Q: What is the starting design, and how does it sit on its target?

Target, an MBL fold hydrolase from an unclassified Ascovirus, or possibly one domain of it: MTTPIVNNDKYPMREISIDYGVDGNFTIYNLDPNNKVLKFVGVFKGARAEEMVKYNVRQVSSGVYMIWWYECRTSNIVHHVENFNTNTVYSTIFDRVNSIMYATKGNITNKILL

Starting antibody Fv: VH: EVQLVESGGGLVQPGGSLRLSCAASGFSFSGLILHWVRQAPGKGLEWVGWIYPYSGNADYADSVKGRFTISADTSKNTAYLQMNSLRAEDTAVYYCARDLNSRFYWGQGTLVTVSS VL: DIQMTQSPSSLSASVGDRVTITCRASQDIYYVLAWYQQKPGKAPKLLIYSADTLESGVPSRFSGSGSGTDFTLTISSLQPEDFATYYCQQSLRMPRTFGQGTKVEIK

Predicted structure:
């Protein structure tokens, strides 16, 4: 029997902004760190998106975090690997409706610690 | 230098029409939201609507829905507010503002007076 | 829509005074609140975003606090150039909504 990984890591930022260049930009608000609620607001590939979601987080090394969530409005599954040492984000998005995976890289242009 | 400059305000009779412009300089329209906000004389700030210039998607306050239309021409780096069926209560200074990560950065405004 | 209520509507204070303005949201907006300053005949200017973060170039005598539904703007030592009207704004949801404003007059 495989026990699911229960991850109680704390996401270290209250707020970050990510620039994906021509693909868009987002700001992520860590609204409730204890209950793991975030809001994202921005544009990706021409589409405006703004939603509150429950997130999961794991610290994978010093300054490097995996954070992921499910988007009820779009049925997307989003994973980020965020490196606060280099201010880089690797994002993968699984579009469940169309069975398409996207991958992109962004730069963290603003961050505020908890 | 980053600027938003509104123009096109003036005196118009009730039931008339007027088109305002919001010209941007020092930044590209692509990738951001533009808002129109108005302020009646001696009153507070009232949100009018927004547009995402890249897609043309827009939305409006209930008070102006059906009478006002927001559009943008990204080749001219300019947004527009078309105001139809104007009423006396539409008298206000109209500001455009760019929404940078939920922070508003404002133009200087243009006055619209609706009076007989 | 989320209603924003400011208090007081106006106040008078002397140079050097500590001034406090409050803002209450009709529902939980977490910390997604901004403060703007508007001087007569001018456009609003961003002072504070995300409840407590100073915008670049804003004097350190301005500070913000609060979360949830109750927020405060503080001017620690009022200066003559702080004569203005102050607005809070929630940015959690569309439409972005403003408080009715607080006019600060220098005695």
């Amino acid at each position: 029997m495989t026990t699911p990984i229960v991850n109680n890591d704390k996401y270290p930022m209250r707020e970050i902004s990510i620039d994906y260049g021509v693909d868009g930009n987002f700001t992520i608000y860590n609204l409730d760190p204890n209950n793991k609620v975030l809001k994202f607001v921005g544009v990706f590939k021409g589409a405006r998106a703004e939603e509150m979601v429950k997130y999961n987080v794991r610290q994978v090394s010093s300054g490097v975090y995996m954070i992921w969530w499910y988007e009820c409005r779009t049925s997307n599954i989003v994973h980020h690997v965020e490196n606060f040492n280099t201010n880089t984000v690797y994002s993968t998005i699984f579009d469940r409706v169309n069975s398409i995976m996207y991958a992109t890289k962004g730069n963290i242009t603003n961050k505020i610690l908890l | 230098e980053v600027q938003l400059v509104e123009s096109g305000g003036g005196l118009v009779q009730p039931g008339g029409s007027l088109r305002l412009s919001c010209a941007a300089s020092g930044f590209s329209f692509s990738g951001l939201i533009l808002h129109w906000v108005r302020q009646a004389p001696g009153k507070g700030l009232e949100w009018v609507g927004w547009i995402y210039p890249y897609s043309g998607n827009a939305d409006y306050a209930d008070s102006v829905k059906g009478r006002f239309t927001i559009s943008a021409d990204t080749s001219k780096n300019t947004a527009y507010l078309q105001m139809n069926s104007l009423r006396a209560e539409d008298t206000a200074v109209y500001y455009c503002a760019r929404d940078l990560n939920s922070r508003f950065y404002w133009g200087q405004g243009t006055l619209v007076t609706v009076s007989s | 829509d989320i209603q924003m209520t400011q208090s007081p509507s106006s106040l008078s204070a002397s140079v050097g005074d500590r001034v406090t303005i409050t803002c209450r949201a009709s529902q939980d907006i977490y910390y997604v609140l901004a403060w703007y300053q508007q001087k007569p005949g001018k456009a609003p200017k961003l002072l504070i975003y995300s409840a407590d973060t100073l915008e670049s170039g804003v004097p350190s005598r301005f500070s913000g606090s609060g979360s949830g539904t109750d927020f405060t703007l503080t001017i620690s030592s009022l200066q003559p150039e702080d004569f203005a009207t102050y607005y809070c704004q929630q940015s959690l949801r569309m439409p972005r909504t403003f408080g009715q404003g607080t006019k600060v007059e220098i005695k």

A: All structures and binding changes here are computed, and none has been checked by experiment. H: and L: mark the antibody's heavy and light chains, each numbered sequentially.

The antibody lies mostly across the target's strands. In CDR-L1, L:Tyr30, L:Tyr31 and L:Val32 together cover target Arg14, Tyr29, Leu31 and Met52. L:Asp52 forms a salt bridge with target Arg14, and L:Arg96 another with target Glu50. CDR-H3 hydrogen-bonds to target Thr27 and Tyr29, while the other heavy-chain loops reach target Asn25, Val43, Gly46 and Arg48.

Q: After H:I33K/H:Y52I/H:S102G, does the antibody bind more or less avidly?

A: Much less avidly, the prediction suggests, and the variant has no reliable placement. In the parent, H:Ile33 rests against target Arg48, H:Tyr52 covers target Val43 and Gly46, and H:Ser102 hydrogen-bonds to target Tyr29. Lysine beside arginine could be repulsive, but the three mutations share the blame.

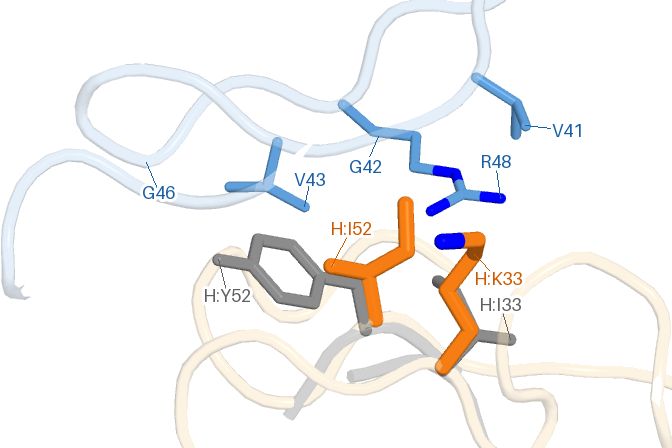
H:Y52I and H:I33K overlaid on the parent's pose near target Val43, Gly46 and Arg48, with old side chains gray, new ones orange and target residues blue. Dashes in these pictures mark polar contacts in a single prediction; the text follows the consensus of the predictions, so the two can differ.

Q: What happens to binding with H:S102W alone?

A: It is predicted to deteriorate sharply, with no dependable pose. Tryptophan replaces the small hydroxyl that bonds to target Tyr29 with a bulky double ring, for which this part of CDR-H3 probably lacks room.

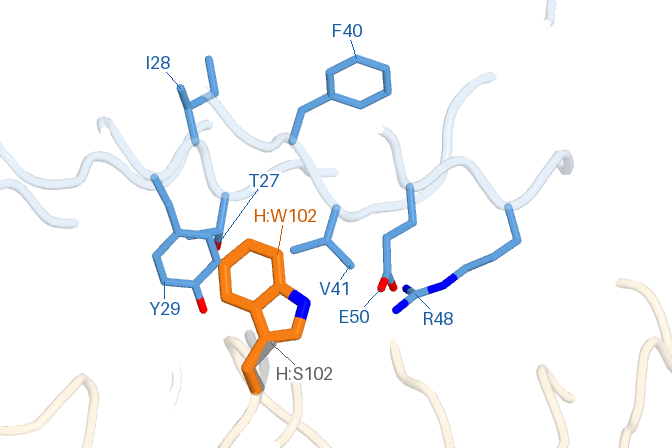
H:S102W overlaid on the parent's pose near target Thr27, Tyr29 and Val41.

Q: Rate L:Y31H: helps, hurts, or neutral?

A: It hurts predicted binding. L:Tyr31 hydrogen-bonds to the backbone of target Arg14 and Asn30 and lies against Arg14 and Tyr29. Histidine keeps only the packing with Arg14, presumably because its shorter side chain cannot span the site.

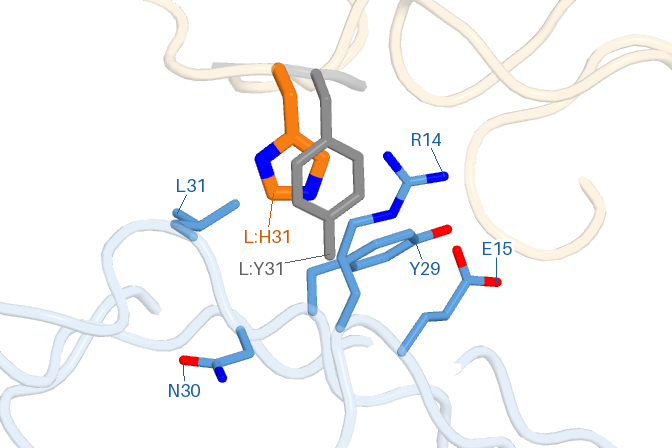
L:Y31H beside target Arg14, Tyr29 and Asn30.

Q: Does L:Y49I make binding more or less avid?

A: Less avid, in the model. Framework residue L:Tyr49 only grazes target Asn110 and Ile112, and isoleucine makes no lasting contact. H:Arg103 even gains a salt bridge to target Glu15, so the contacts do not readily explain the loss.

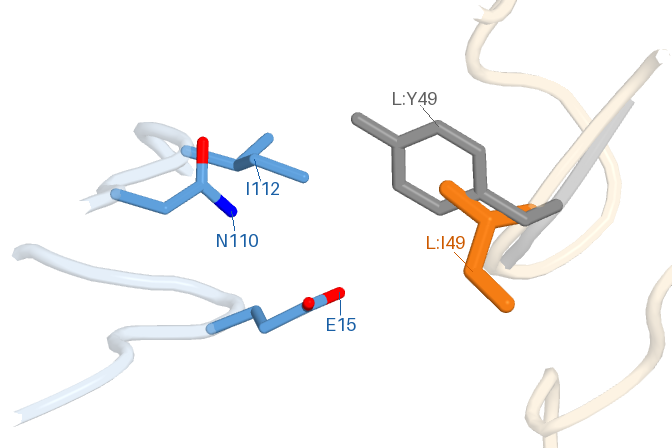
L:Y49I near target Glu15, Asn110 and Ile112.

Q: What happens when the antibody carries L:Y30F?

A: Predicted binding stays about level, so the parent is kept. Like tyrosine, phenylalanine lies against target Leu31 and Met52, and it also touches Asp32. Elsewhere, L:Tyr31 gains contact with target Leu31, while H:Gly31 loses its backbone hydrogen bond to target Asn25. The hydroxyl at L:30 appears dispensable.

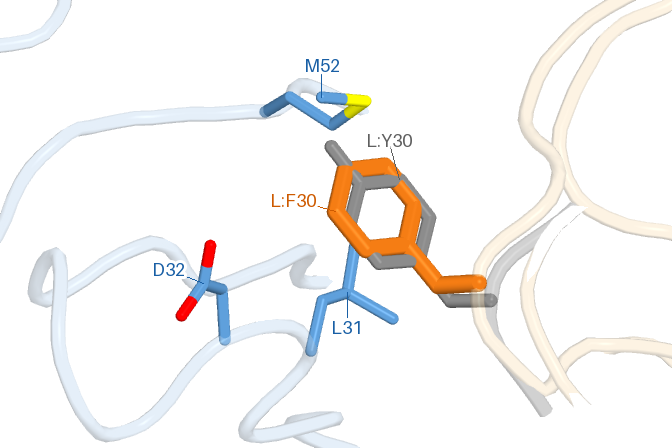
L:Y30F beside target Leu31, Asp32 and Met52.

Q: Does L:Y31W/L:L92Q/L:R93H help, hurt, or do neither?

A: It is predicted to hurt badly, leaving the pose uncertain. Tryptophan lacks the hydroxyl of L:Tyr31, and glutamine puts a polar group where L:Leu92 meets hydrophobic target Leu31. L:Arg93 only skims target Lys39, Glu50 and Met52 in the parent. The individual effects cannot be separated.

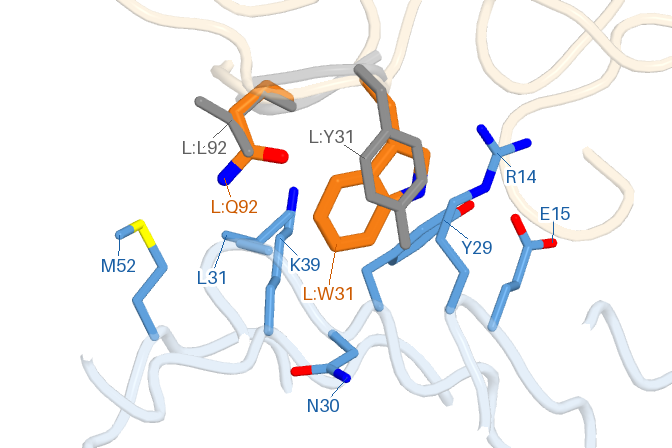
L:Y31W and L:L92Q overlaid on the parent's pose near target Arg14, Tyr29, Leu31 and Lys39.

Q: After L:Y31S, is binding more or less avid?

A: Far less avid, by prediction, and no trustworthy pose emerges. Serine offers a hydroxyl, but probably cannot reach the target backbone that tyrosine bonds to, and it has no ring to lay against target Arg14 and Tyr29.

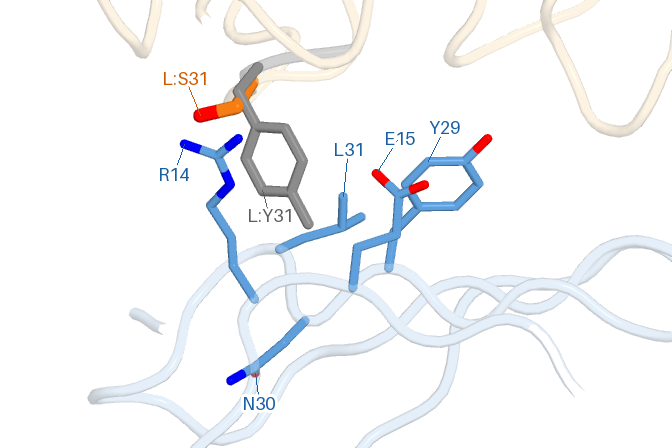
L:Y31S near target Arg14, Tyr29 and Asn30.

Q: What becomes of binding with L:Y30H/L:Y49E/L:S50R?

A: It is expected to deteriorate greatly, and the model cannot settle on a placement. Two tyrosines give way to more polar residues. L:Ser50, which hydrogen-bonds to target Arg14 and Glu15, becomes a long, positively charged residue next to that arginine. Any of these mutations could contribute.

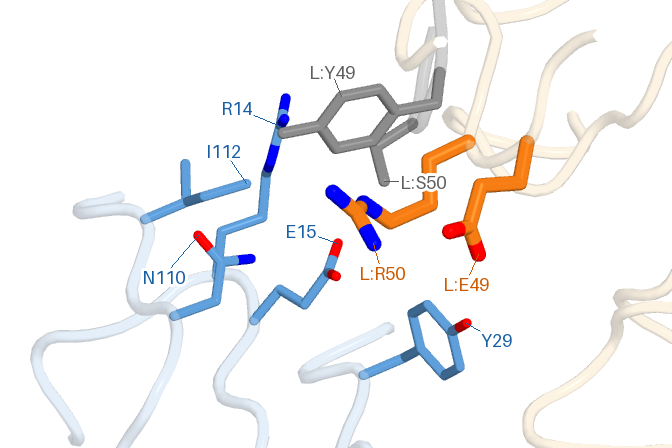
L:S50R and L:Y49E near target Arg14, Glu15 and Ile112.

Q: How does L:V32I rate: helpful, harmful, or neutral?

A: Helpful, the prediction says, and this variant becomes the parent. Valine touches target Tyr29; isoleucine, one carbon larger, reaches Leu31 as well. H:Tyr52 gains contact with target Arg48, and L:Tyr31 with target Asn30. Better hydrophobic filling plausibly outweighs two lost hydrogen bonds, from H:Gly31 to target Asn25 and from H:Ser102 to target Tyr29.

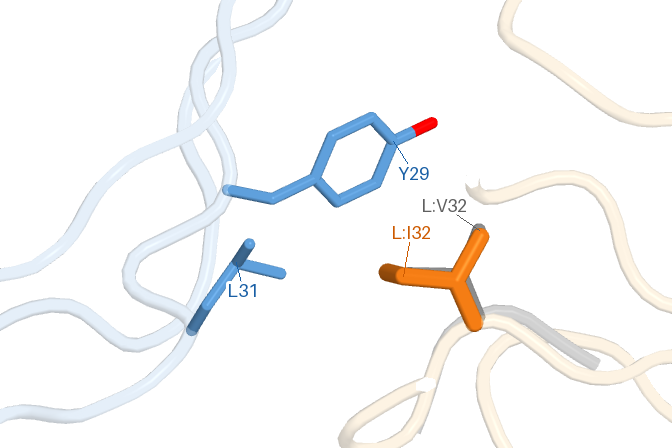
L:V32I beside target Tyr29 and Leu31.

Q: With H:I33D/H:Y52F/H:N101R, does the antibody bind more or less avidly?

A: More avidly, as modelled, and all three mutations carry forward. H:Asp33 keeps isoleucine's contact with target Arg48 and adds a salt bridge. H:Phe52 stays against target Val43 and Arg48 but leaves Gly46. H:Arg101 loses asparagine's hydrogen bond to target Thr27, while still touching it and keeping a backbone bond to Tyr29.

Elsewhere, H:Trp50 meets target Arg48, H:Ser102 regains its bond to target Tyr29, and L:Ser50 loses its bond to target Glu15. The salt bridge is an appealing explanation, but its effect is not isolated.

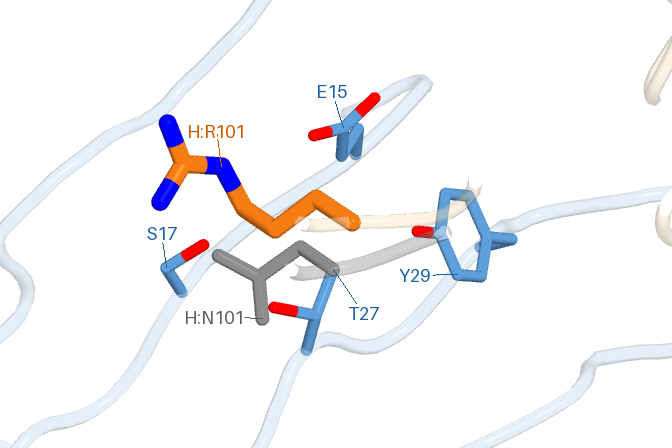
H:N101R near target Glu15, Thr27 and Tyr29.

Q: What does L:S50M do to binding?

A: Predicted binding deteriorates steeply. Methionine retains serine's backbone hydrogen bond to target Arg14 and adds contact with Tyr29, so the contacts alone do not account for this. Perhaps a long side chain is hard to fit at this spot.

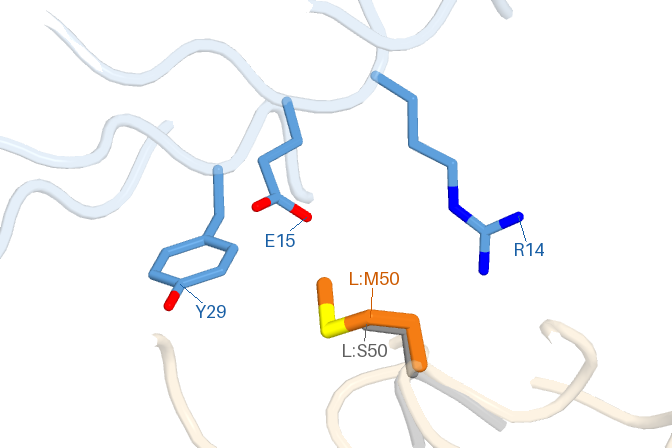
L:S50M beside target Arg14, Glu15 and Tyr29.

Q: Rate H:S102V/L:Y30N/L:Y31H: helps, hurts, or neutral?

A: It hurts predicted binding severely, and no convincing pose remains. Valine removes the hydroxyl that H:Ser102 offers target Tyr29, while both CDR-L1 tyrosines, which cover target Leu31 and its neighbors, shrink. L:Y31H was unfavorable alone in an earlier parent, but its share here is unknown.

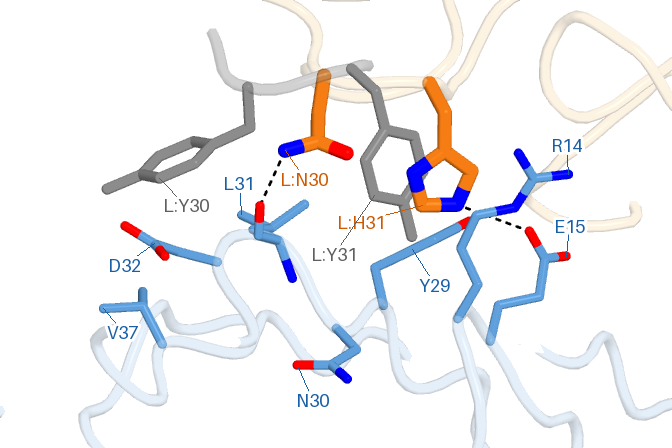
L:Y31H and L:Y30N near target Arg14, Tyr29, Leu31 and Asp32.

Q: After L:Y30R, is binding more or less avid?

A: Much less avid, according to the model, which finds no secure placement. The parent's tyrosine lies across target Leu31, Asp32 and Met52. Since phenylalanine was tolerated, this largely hydrophobic patch probably suits an aromatic ring better than a flexible, charged chain, even with an aspartate nearby.

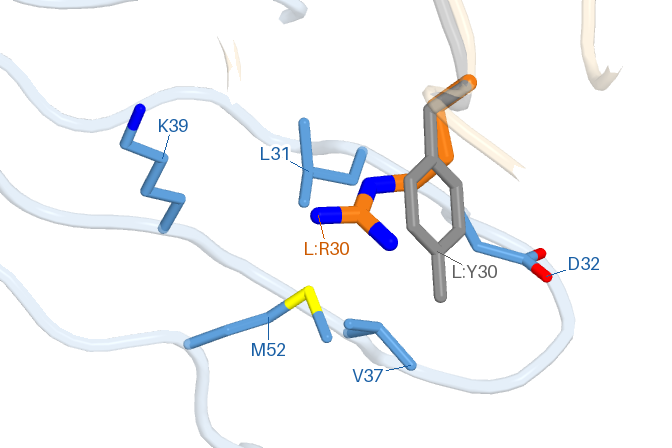
L:Y30R overlaid on the parent's pose near target Leu31, Asp32 and Met52.

Q: What happens to binding with H:R101G?

A: It is predicted to improve, making this variant the parent. Arginine's contact with target Thr27 and backbone bond to Tyr29 give way to glancing contacts with target Tyr29, Lys39 and Val41. H:Ser102 trades its hydrogen bond to target Tyr29 for packing, and H:Asp33 comes near the like-charged target Glu50. These changes do not explain the gain, though glycine might let the loop relax.

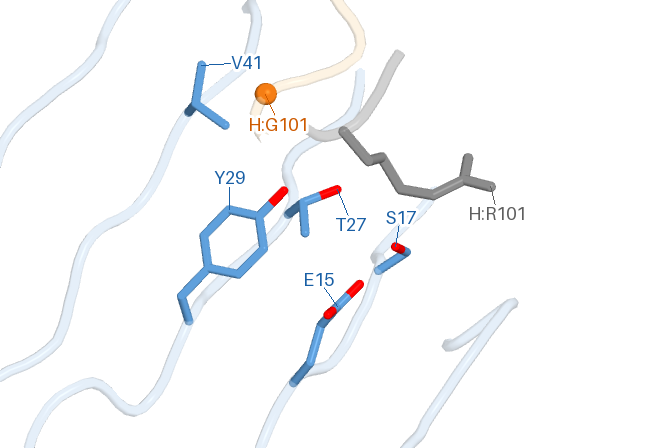
H:R101G near target Thr27, Tyr29 and Val41.

Q: Is H:D99E/H:G101R/L:T53R helpful, harmful, or neutral?

A: Helpful, by prediction, and this becomes the new parent. H:Arg101 recovers its contact with target Thr27 and backbone bond to Tyr29, and H:Ser102 hydrogen-bonds to Tyr29 again. Neither aspartate nor glutamate at H:99 holds a target contact, and L:53 merely shifts from brushing target Arg14 to brushing Ile112. Because removing H:Arg101 had just been favorable, its return cannot simply take the credit; the other mutations may act indirectly.

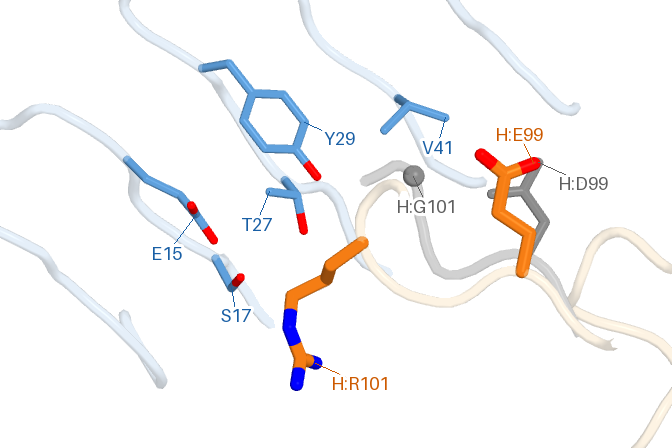
H:G101R and H:D99E near target Glu15, Thr27 and Tyr29.

Q: After H:Y54N, does the antibody bind more or less avidly?

A: Apparently neither; predicted binding is about unchanged, and the parent stays. H:Tyr54 rests on Gly46 in a target loop, whereas asparagine makes no persistent contact. That touch seems to contribute little.

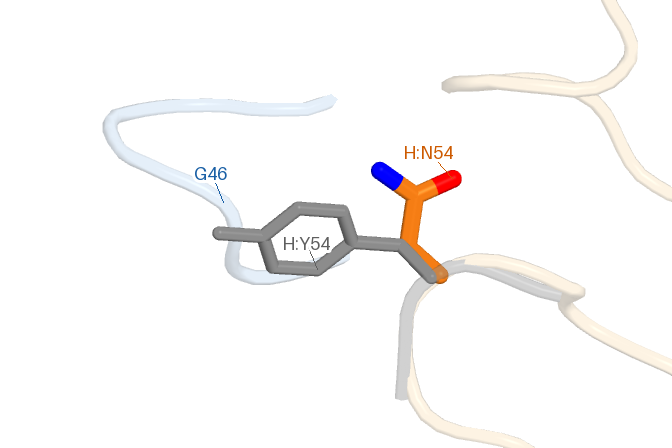
H:Y54N near target Gly46.

Q: How does binding respond to L:Y31E?

A: It deteriorates greatly in the prediction. In this parent, tyrosine bonds to the backbone of target Arg14 and lies against Arg14, Tyr29 and Leu31. Glutamate only brushes target Arg14, Asn30 and Leu31, forming no salt bridge, and L:Leu92 loses contact with Leu31 too. An opposite charge seems a poor substitute for the ring's fit.

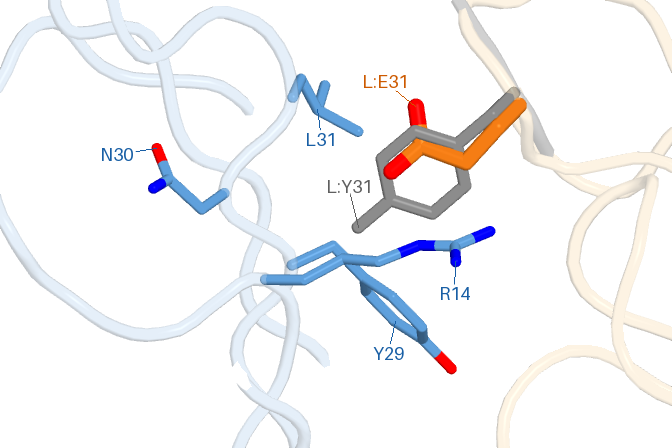
L:Y31E near target Arg14, Tyr29, Asn30 and Leu31.

Q: Which design comes out best overall?

A: The one carrying H:I33D/H:Y52F/H:D99E/H:N101R/L:V32I/L:T53R relative to the start. It is predicted to bind far better than the starting antibody, and its interface is modelled with confidence.

Final antibody Fv: VH: EVQLVESGGGLVQPGGSLRLSCAASGFSFSGLDLHWVRQAPGKGLEWVGWIFPYSGNADYADSVKGRFTISADTSKNTAYLQMNSLRAEDTAVYYCARELRSRFYWGQGTLVTVSS VL: DIQMTQSPSSLSASVGDRVTITCRASQDIYYILAWYQQKPGKAPKLLIYSADRLESGVPSRFSGSGSGTDFTLTISSLQPEDFATYYCQQSLRMPRTFGQGTKVEIK

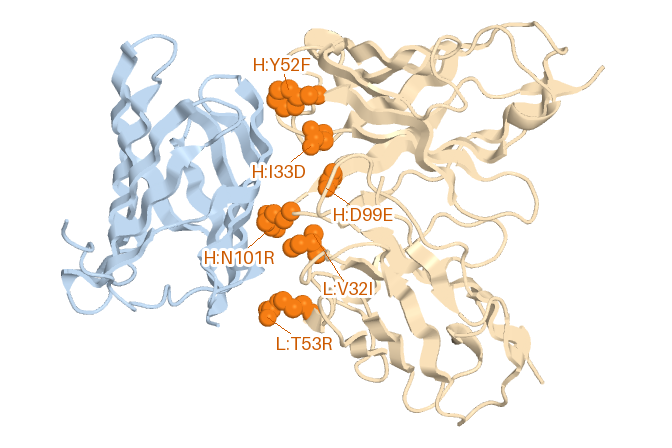
The whole final complex, with the target pale blue, the antibody pale orange and side chains that differ from the start as orange spheres.

Q: What does this target want from a binder?

A: The predictions favor aromatic and hydrophobic cover over target Tyr29, Leu31 and Met52. That means tyrosine at L:31, where it also bonds to the backbone of target Arg14, tyrosine or phenylalanine at L:30, and isoleucine over valine at L:32. L:Leu92 adds to this patch, and its backbone, like that of L:Ser91, bonds to target Lys39.

Around the patch, the best model pairs opposite charges: L:Asp52 with target Arg14, L:Arg96 with target Glu50, and H:Asp33 with target Arg48, which H:Trp50 and H:Phe52 also flank. H:Asp33 and H:Phe52 are supported only as part of a combination. Small serines suit L:50 and H:102, whereas H:54 accepts asparagine and the preference at H:101 remains unsettled.

The predictions argue against shorter or charged replacements at L:31, arginine at L:30, bulk at L:50 or H:102, and isoleucine in place of framework L:Tyr49, however slight that tyrosine's contact with the target looks.